# Shaping a minibinder to a sensor kinase surface

The surface covered by the binder was a patch of helices, strands and connecting loops, where methionines and aromatic rings lay near acidic side chains. It belonged to a PAS/PAC sensor hybrid histidine kinase from the Parcubacteria group, and the sequence shown may be just one domain of that protein.

Target sequence: MTDTKKHTVLVVEDEMATALAMGSALEQEGYEVLRAADGEEGLRVALEKHPEVLLVDLKLPKMSGMDMIHALREDAWGKTARVVILTNVSDMGSLQAAMMNDTFYYLIKSDSSVADVIRAVATQLAPSA

The starting design was an 87-residue minibinder that met this patch mainly with its strands.

Starting sequence: SPYNELKNRLAEILKGYNVEFKEAPPKGQGMFSFKSKSGQQYFIFIQQFRGKARAVILVEKDGESYPIYEKDNIEEIVEKVREIVEQ

The two are predicted to dock like this:
């Protein structure tokens, strides 16, 4: 029984087609997938379920992805939670301060396939050397 | 790795330009902050991506940062950064 327990990934994405595509691909890779369609729901689910990786779109209704992550980092568990940020190059100007203060992994959404998302999640779960 | 090669080459070029570097765990991405010769603030995001090193260069103007360059070829990136530091 070599580490066969499903890892939990929370996908926070408001666009249904994108959320379904990413979620289905992650499920096919053996992950348990939690879903949220906005930052408020994403924060609540993250704090309740403690997913091992959060996949967060920056552009979300109600509460932006960055506001969600700032709030997450106020929580003791959330302070070190593993986050993959989906962003566009045009939005990277707003990210430089976050990189000074936190441990995010960034994917550029326009360049990233579902396979790239799967690789990023797997990288977050890989043991540290 | 291509990421480490790019990181090391940029760090050498940026010596003396008020450089700081923040690496985000897990290794394979980070951001340089530096000022050019004229004092203009820039940032360089670098990342290991699909077996290559890529960079996005941003300039700060009026308190906001804007992307101005994106490439995934180390030699092109290095040459662009050498040009920028002299501005």
């Amino acid at each position: 029984m070599t580490d066969t327990k499903k890892h939990t990934v929370l996908v926070v994405e408001d666009e249904m087609a994108t959320a379904l595509a990413m979620g289905s691909a992650l499920e096919q890779e053996g992950y348990e997938v939690l879903r949220a369609a906005d930052g408020e729901e994403g924060l609540r689910v993250a704090l309740e379920k403690h997913p091992e990786v959060l996949l967060v779109d920056l552009k979300l209704p109600k509460m932006s992805g960055m506001d969600m992550i700032h709030a997450l980092r106020e929580d003791a568990w959330g302070k070190t939670a593993r986050v993959v940020i989906l962003t566009n190059v045009s939005d990277m100007g707003s990210l430089q301060a976050a990189m000074m203060n936190d441990t995010f992994y960034y994917l550029i959404k326009s360049d990233s396939s579902v396979a790239d998302v799967i690789r990023a999640v797997a990288t977050q779960l890989a043991p540290s050397a | 790795s291509p990421y480490n090669e790019l990181k090391n080459r940029l760090a050498e070029i940026l010596k003396g330009y008020n450089v700081e570097f923040k690496e985000a765990p897990p290794k394979g991405q980070g951001m340089f902050s530096f000022k050019s010769k004229s004092g203009q603030q820039y940032f360089i995001f670098i990342q290991q991506f699909r077996g290559k090193a890529r960079a996005v260069i941003l300039v700060e103007k009026d308190g906001e940062s804007y992307p101005i360059y994106e490439k995934d070829n180390i030699e092109e990136i290095v040459e662009k950064v050498r040009e920028i530091v002299e501005q």

Every structure here was predicted, and every binding outcome was inferred from those predictions rather than measured. Each mutant was compared with the parent, meaning the best design up to that point. All replacements were in the binder.

## 1. S65K and P67K

Binder S65 and P67, on the fifth strand, rested against target G93 and V89, respectively. Both became lysine. I'd call this pair a loser for predicted binding, and the parent stayed. The mutant could not be placed reliably on the target. Long, charged side chains may have fitted poorly against this close, nonpolar helical surface, but neither replacement was tested alone.

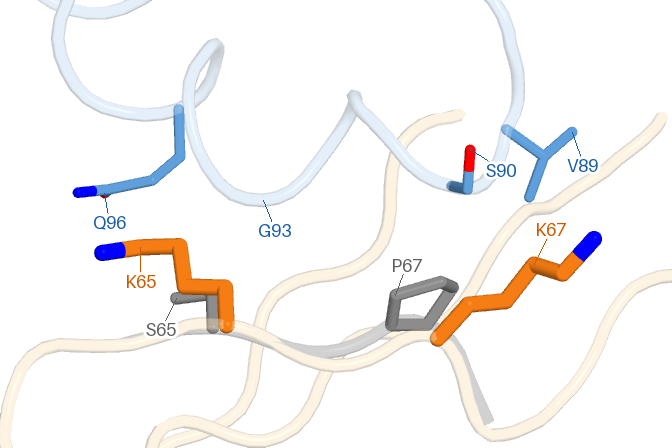
S65K and P67K, laid onto the parent's pose near target V89, S90, G93 and Q96, with old side chains gray, new ones orange and target residues blue. In every panel, a dashed line is a polar contact in that particular model; the description keeps to bonds found in a majority of the models.

## 2. P25V

Binder P25, in a loop, lay against target T103. Changing it to valine gave about equal predicted affinity, so the parent was retained. V25 only grazed target Q124, binder S65 picked up contact with target Q96, and binder Q29 lost its hydrogen bond to the backbone of target F104. The proline's contact appeared dispensable.

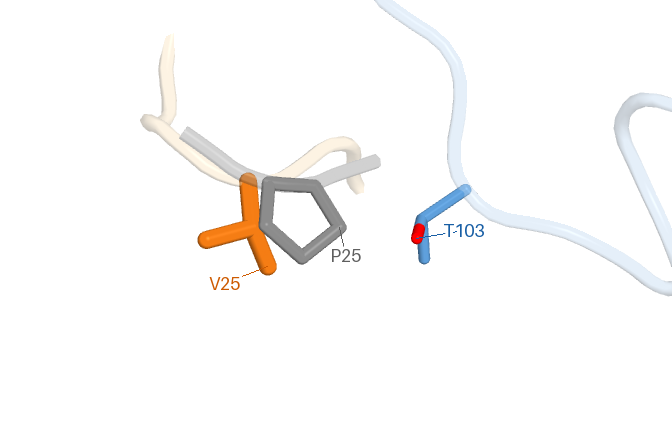
P25V beside target T103.

## 3. P25T

Consider P25T, which put a small polar side chain in place of the same proline next to target T103. It tended to leave predicted binding alone and was not kept. Threonine merely brushed T103, and binder Q29 again lost its bond to target F104. Like valine, it suggested a tolerant position.

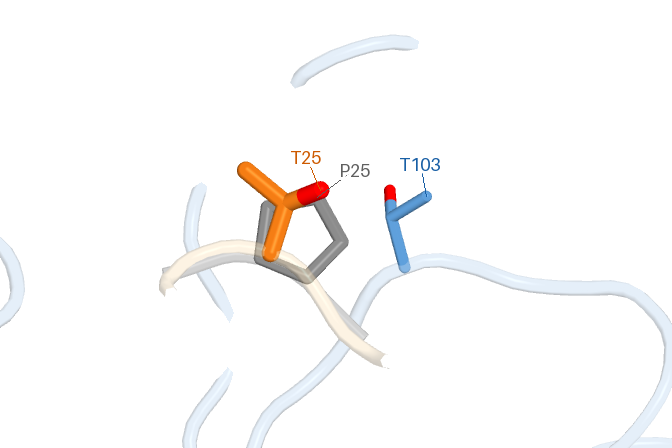
P25T beside target T103.

## 4. P26F

The neighboring binder residue, P26, touched target T123. In the P26F mutant, predicted recognition of the target was intact but no better, and the parent stayed. The new ring lay against target F104 and Y105, while binder P67 reached target S90. Aromatic packing may simply have compensated for the contact given up.

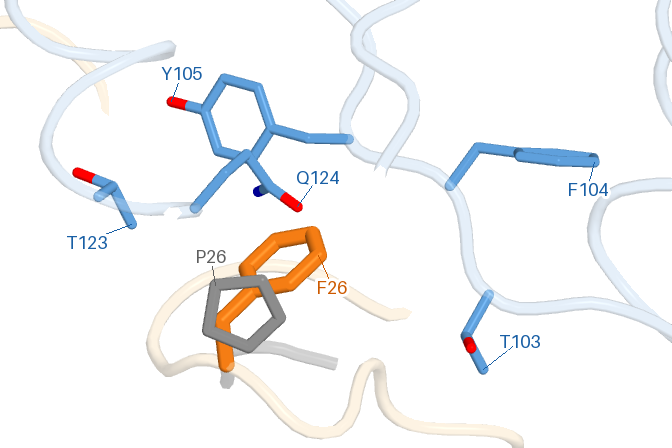
P26F with target T103, F104, Y105, T123 and Q124.

## 5. L58K

Binder L58, on the fourth strand, packed against target M92 and was changed to lysine. I'd call L58K a loser for modelled binding, and it was dropped. No dependable bound arrangement emerged. A plausible reason was the cost of burying a charge beside methionine, which offers it no counter-charge.

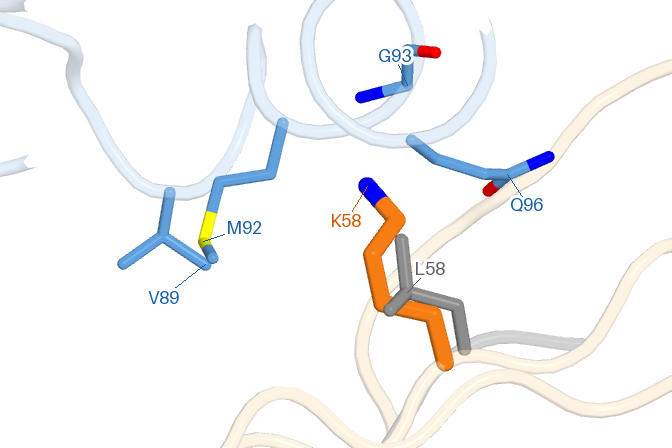
L58K with target V89, M92, G93 and Q96.

## 6. F45W

Binder F45, on the third strand, contacted target M92, M99 and Y106. Enlarging it to tryptophan gave parity in predicted affinity, leaving the parent in place. W45 kept those partners and hydrogen-bonded to target Q96, and binder Q47 packed against target Y106. However, binder K22 and S65 lost contact with target M100 and G93, respectively. The gains and losses may have cancelled.

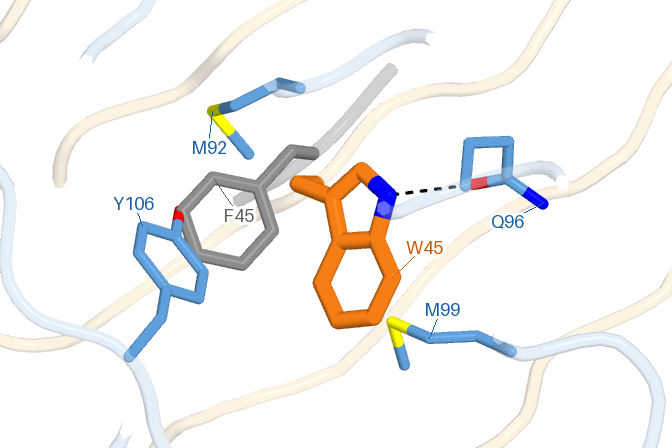
F45W among target M92, Q96, M99 and Y106.

## 7. R50Q

Binder R50, in a loop, formed a salt bridge with target D116 and a hydrogen bond to the backbone of target D111. Consider its replacement by glutamine, which left computed binding about the same and was not adopted. Q50 hydrogen-bonded to D116 instead. A neutral polar partner seemed sufficient, perhaps because target R119 nearby offset the benefit of a positive charge.

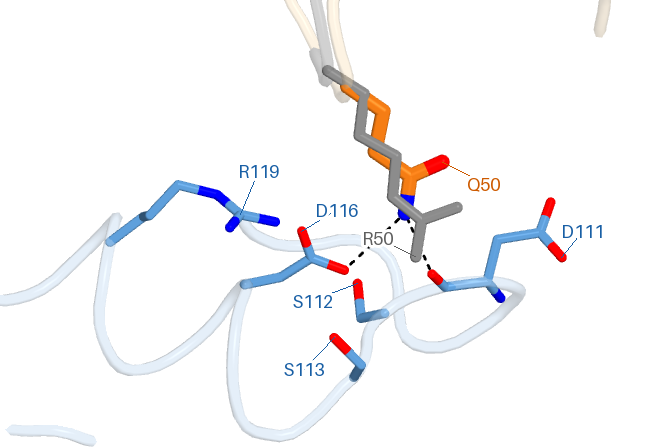
R50Q with target D111, S112, S113, D116 and R119.

## 8. L58M

Binder L58, the neighbor of target M92, was next changed to methionine. In this mutant, modelled recognition was preserved, and the parent was unchanged. M58 still packed against M92, although binder F49 lost contact with target D111. Together with L58K, this suggested that nonpolar character mattered more here than exact shape.

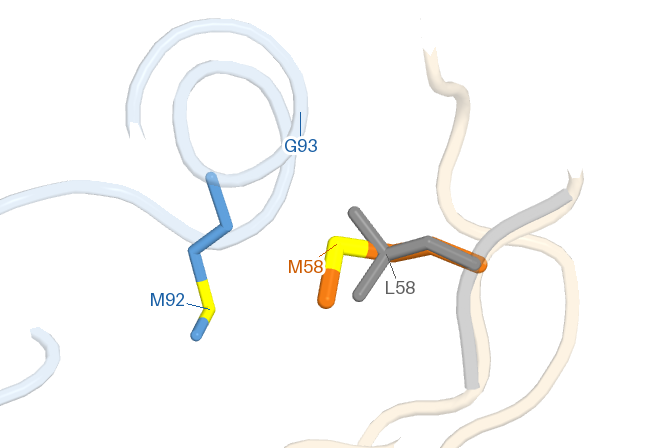
L58M beside target M92 and G93.

## 9. E60K

Binder E60, on the fourth strand, had no consistent contact with the target. I'd call its reversal to lysine neutral for predicted binding, and it was not kept. K60 also found no lasting partner, though binder S65 gained a hydrogen bond to target Q96. The charge probably lay too far away to matter.

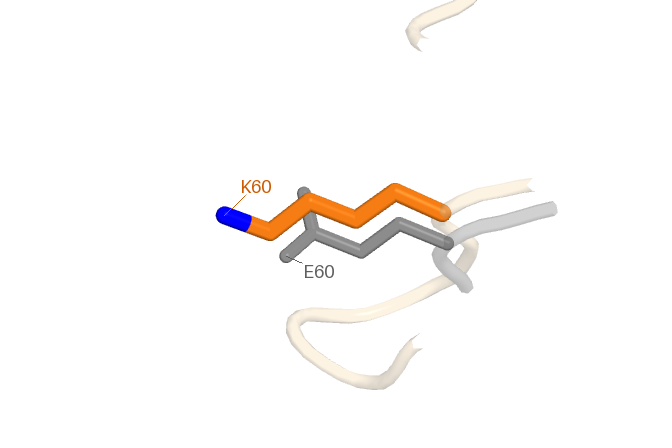
E60K, with no target residue close enough to be drawn.

## 10. E70K

Binder E70, on the fifth strand, held its negative charge close to target D111. The E70K replacement gave a gain in predicted affinity, and this mutant became the parent.

K70 formed a salt bridge with D111 and packed against target V89. Elsewhere, binder F45 gained target L95 and Q96, and binder Q47 packed against target Y106, while binder P26 and S65 lost target T123 and G93, respectively. Turning repulsion into attraction was the likely benefit. Unlike the same reversal at position 60, this one had a charged partner within reach.

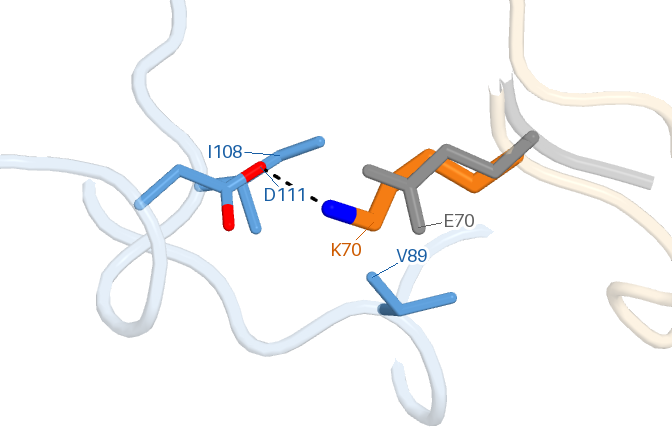
E70K with target V89, I108 and D111.

## 11. K22R and F43M

In the new parent, binder K22 on the first strand packed against target M100 and hydrogen-bonded to its backbone, while binder F43 on the third strand touched target Q96. Consider K22R and F43M together, which improved predicted binding and were both carried forward.

R22 kept the packing without the hydrogen bond, and M43 still met Q96. Binder A24 gained target M99 and F104, and binder P67 gained target S90. Binder F45 lost target Q96 and Y106, and binder S65 lost its bond to Q96. The binder may have settled into a better fit, but neither replacement could be credited separately.

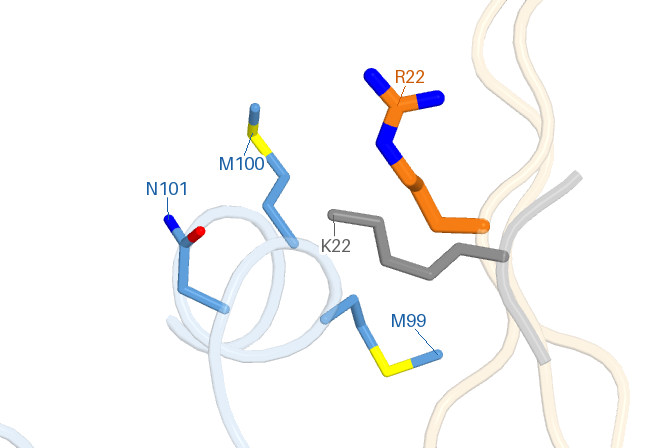
K22R with target M99, M100 and N101.

## 12. Q47L

Binder Q47, on the third strand, packed against target Y106 and hydrogen-bonded to its backbone. In the Q47L mutant, predicted recognition was far poorer, and the replacement was rejected.

Leucine preserved the packing but could not supply the bond. Binder Q29 switched its backbone partner from target F104 to Y106, and binder A24 and M31 lost target F104 and M99, respectively. Added contacts from binder F45 and R54 did not make up the difference. The glutamine's bond probably helped to hold the binder in register with the target strand.

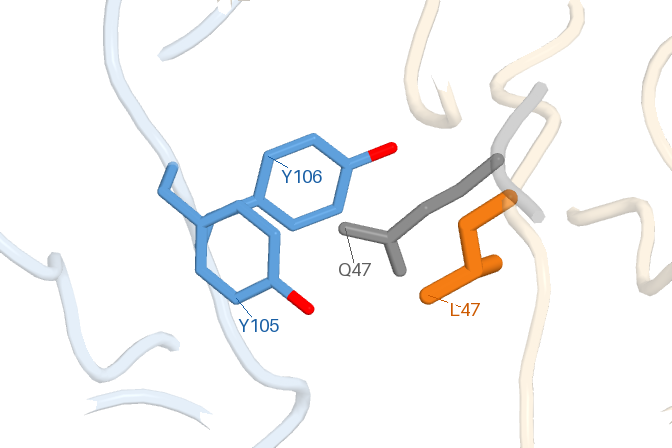
Q47L beside target Y105 and Y106.

## 13. K70V

Binder K70, which touched target V89 and paired with target D111, was changed to valine. I'd call K70V a loser for computed binding, so lysine stayed. V70 retained the V89 contact without the salt bridge, and binder A24 lost target F104. Since both glutamate and valine fared worse than lysine, the positive charge itself seemed useful, beyond merely removing repulsion.

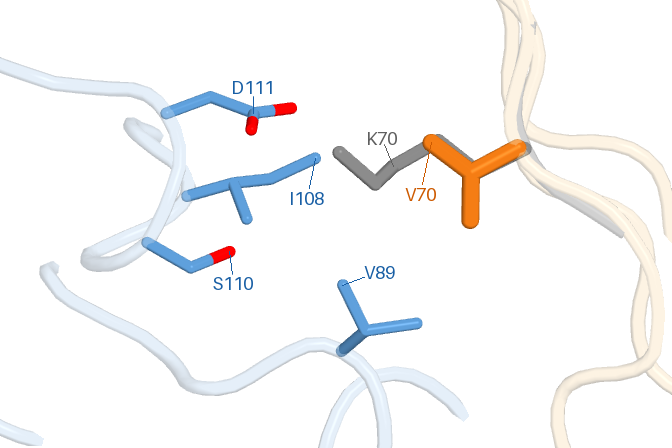
K70V with target V89, I108, S110 and D111.

## 14. A24P

Binder A24, in a loop, lay against target M99 and F104. The A24P replacement gave a gain in predicted affinity and joined the parent. P24 kept only the M99 contact, while binder Q47 gained packing against target Y105. These contacts did not clearly explain the gain, though proline may have stiffened the loop in a suitable shape.

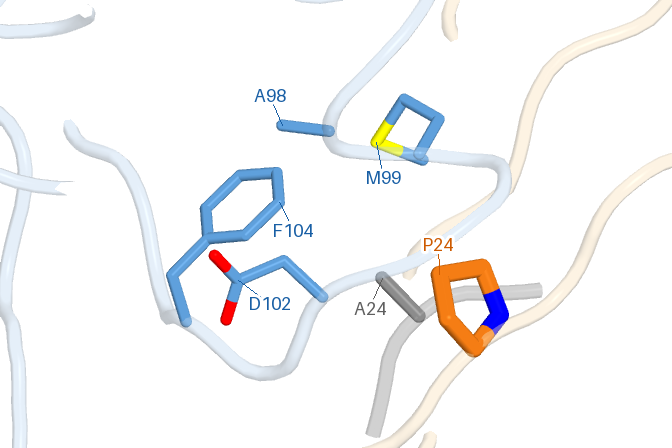
A24P with target A98, M99, D102 and F104.

## 15. F49Q

Binder F49, on the third strand, packed against target L107, D111 and D116. Consider F49Q, which worsened predicted binding and was discarded. Q49 only skimmed those residues and target S112, and binder Q47 lost target Y105. Despite the acidic surroundings, the broad ring apparently filled this space better than a flexible polar side chain.

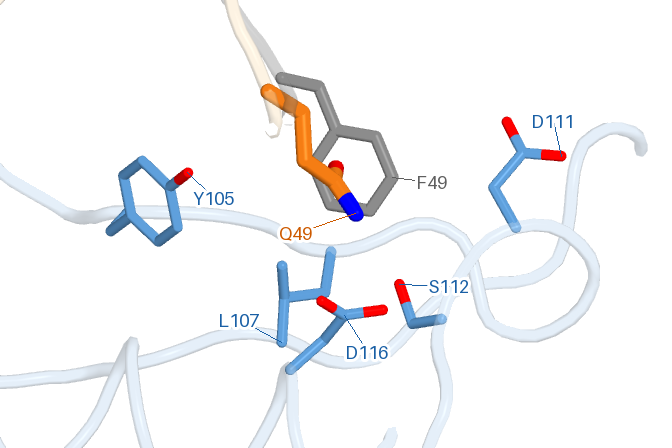
F49Q with target Y105, L107, D111, S112 and D116.

## 16. G30R and F45H

Binder G30, on the second strand, made only glancing contact with target M99, whereas binder F45 packed against target M92, L95 and M99. In the mutant combining G30R and F45H, modelled recognition was far poorer, and the parent stood.

R30 found no stable partner. H45 hydrogen-bonded to target Q96 and touched target M99 and Y106, but left M92 and L95. Binder P24 and M31 lost target M99, and binder P25 lost target T103, despite new contacts from binder K27, Q29 and Q48. Reduced nonpolar packing may have contributed, but the arginine could also have disturbed the fit.

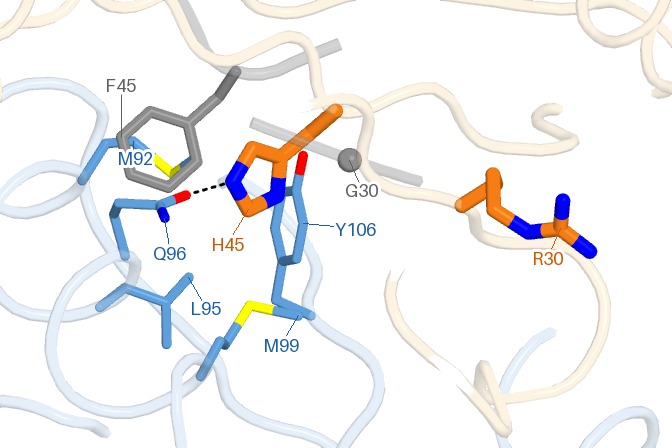
F45H and G30R with target M92, L95, Q96, M99 and Y106.

## What the predictions favored

The best design was mutant 14, carrying K22R, A24P, F43M and E70K. Its predicted binding was far better than that of the starting design, and its interface was modelled with confidence.

Final sequence: SPYNELKNRLAEILKGYNVEFREPPPKGQGMFSFKSKSGQQYMIFIQQFRGKARAVILVEKDGESYPIYKKDNIEEIVEKVREIVEQ

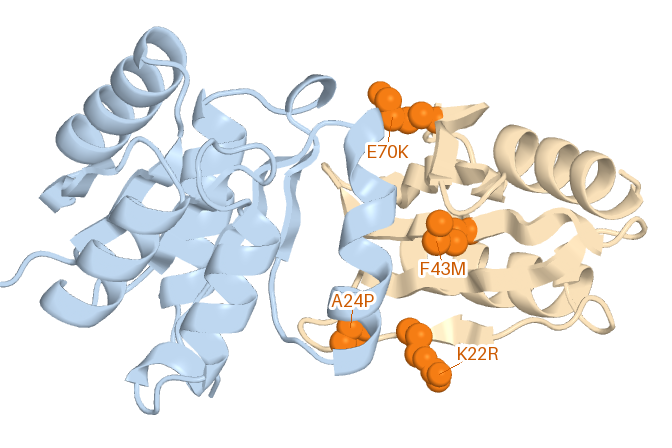
The final complex, with the target pale blue, the binder pale orange and side chains that differ from the start shown as orange spheres.

The predictions favored nonpolar cover for target M92, L95 and M99. Binder F45, V56, L58 and M31 supplied it, with tryptophan tolerated at 45 and methionine at 58. Proline was preferred to alanine at 24, beside target M99, and R22 with M43 was favored as a pair.

Along the target strand, the models favored glutamine at binder position 47, bonding to the backbone of target Y106, and an aromatic ring at 49 against target L107. Target D111 was best served by positive charge, from binder K70 alongside the untested R54. Binder positions 25, 26, 50 and 60 tolerated the replacements tried.

The predictions argued against an acid facing target D111, lysine at binder position 58, and trading the hydrogen bond at 47 for packing alone. They also disfavored lysines at 65 and 67 together, and the combination of G30R with F45H.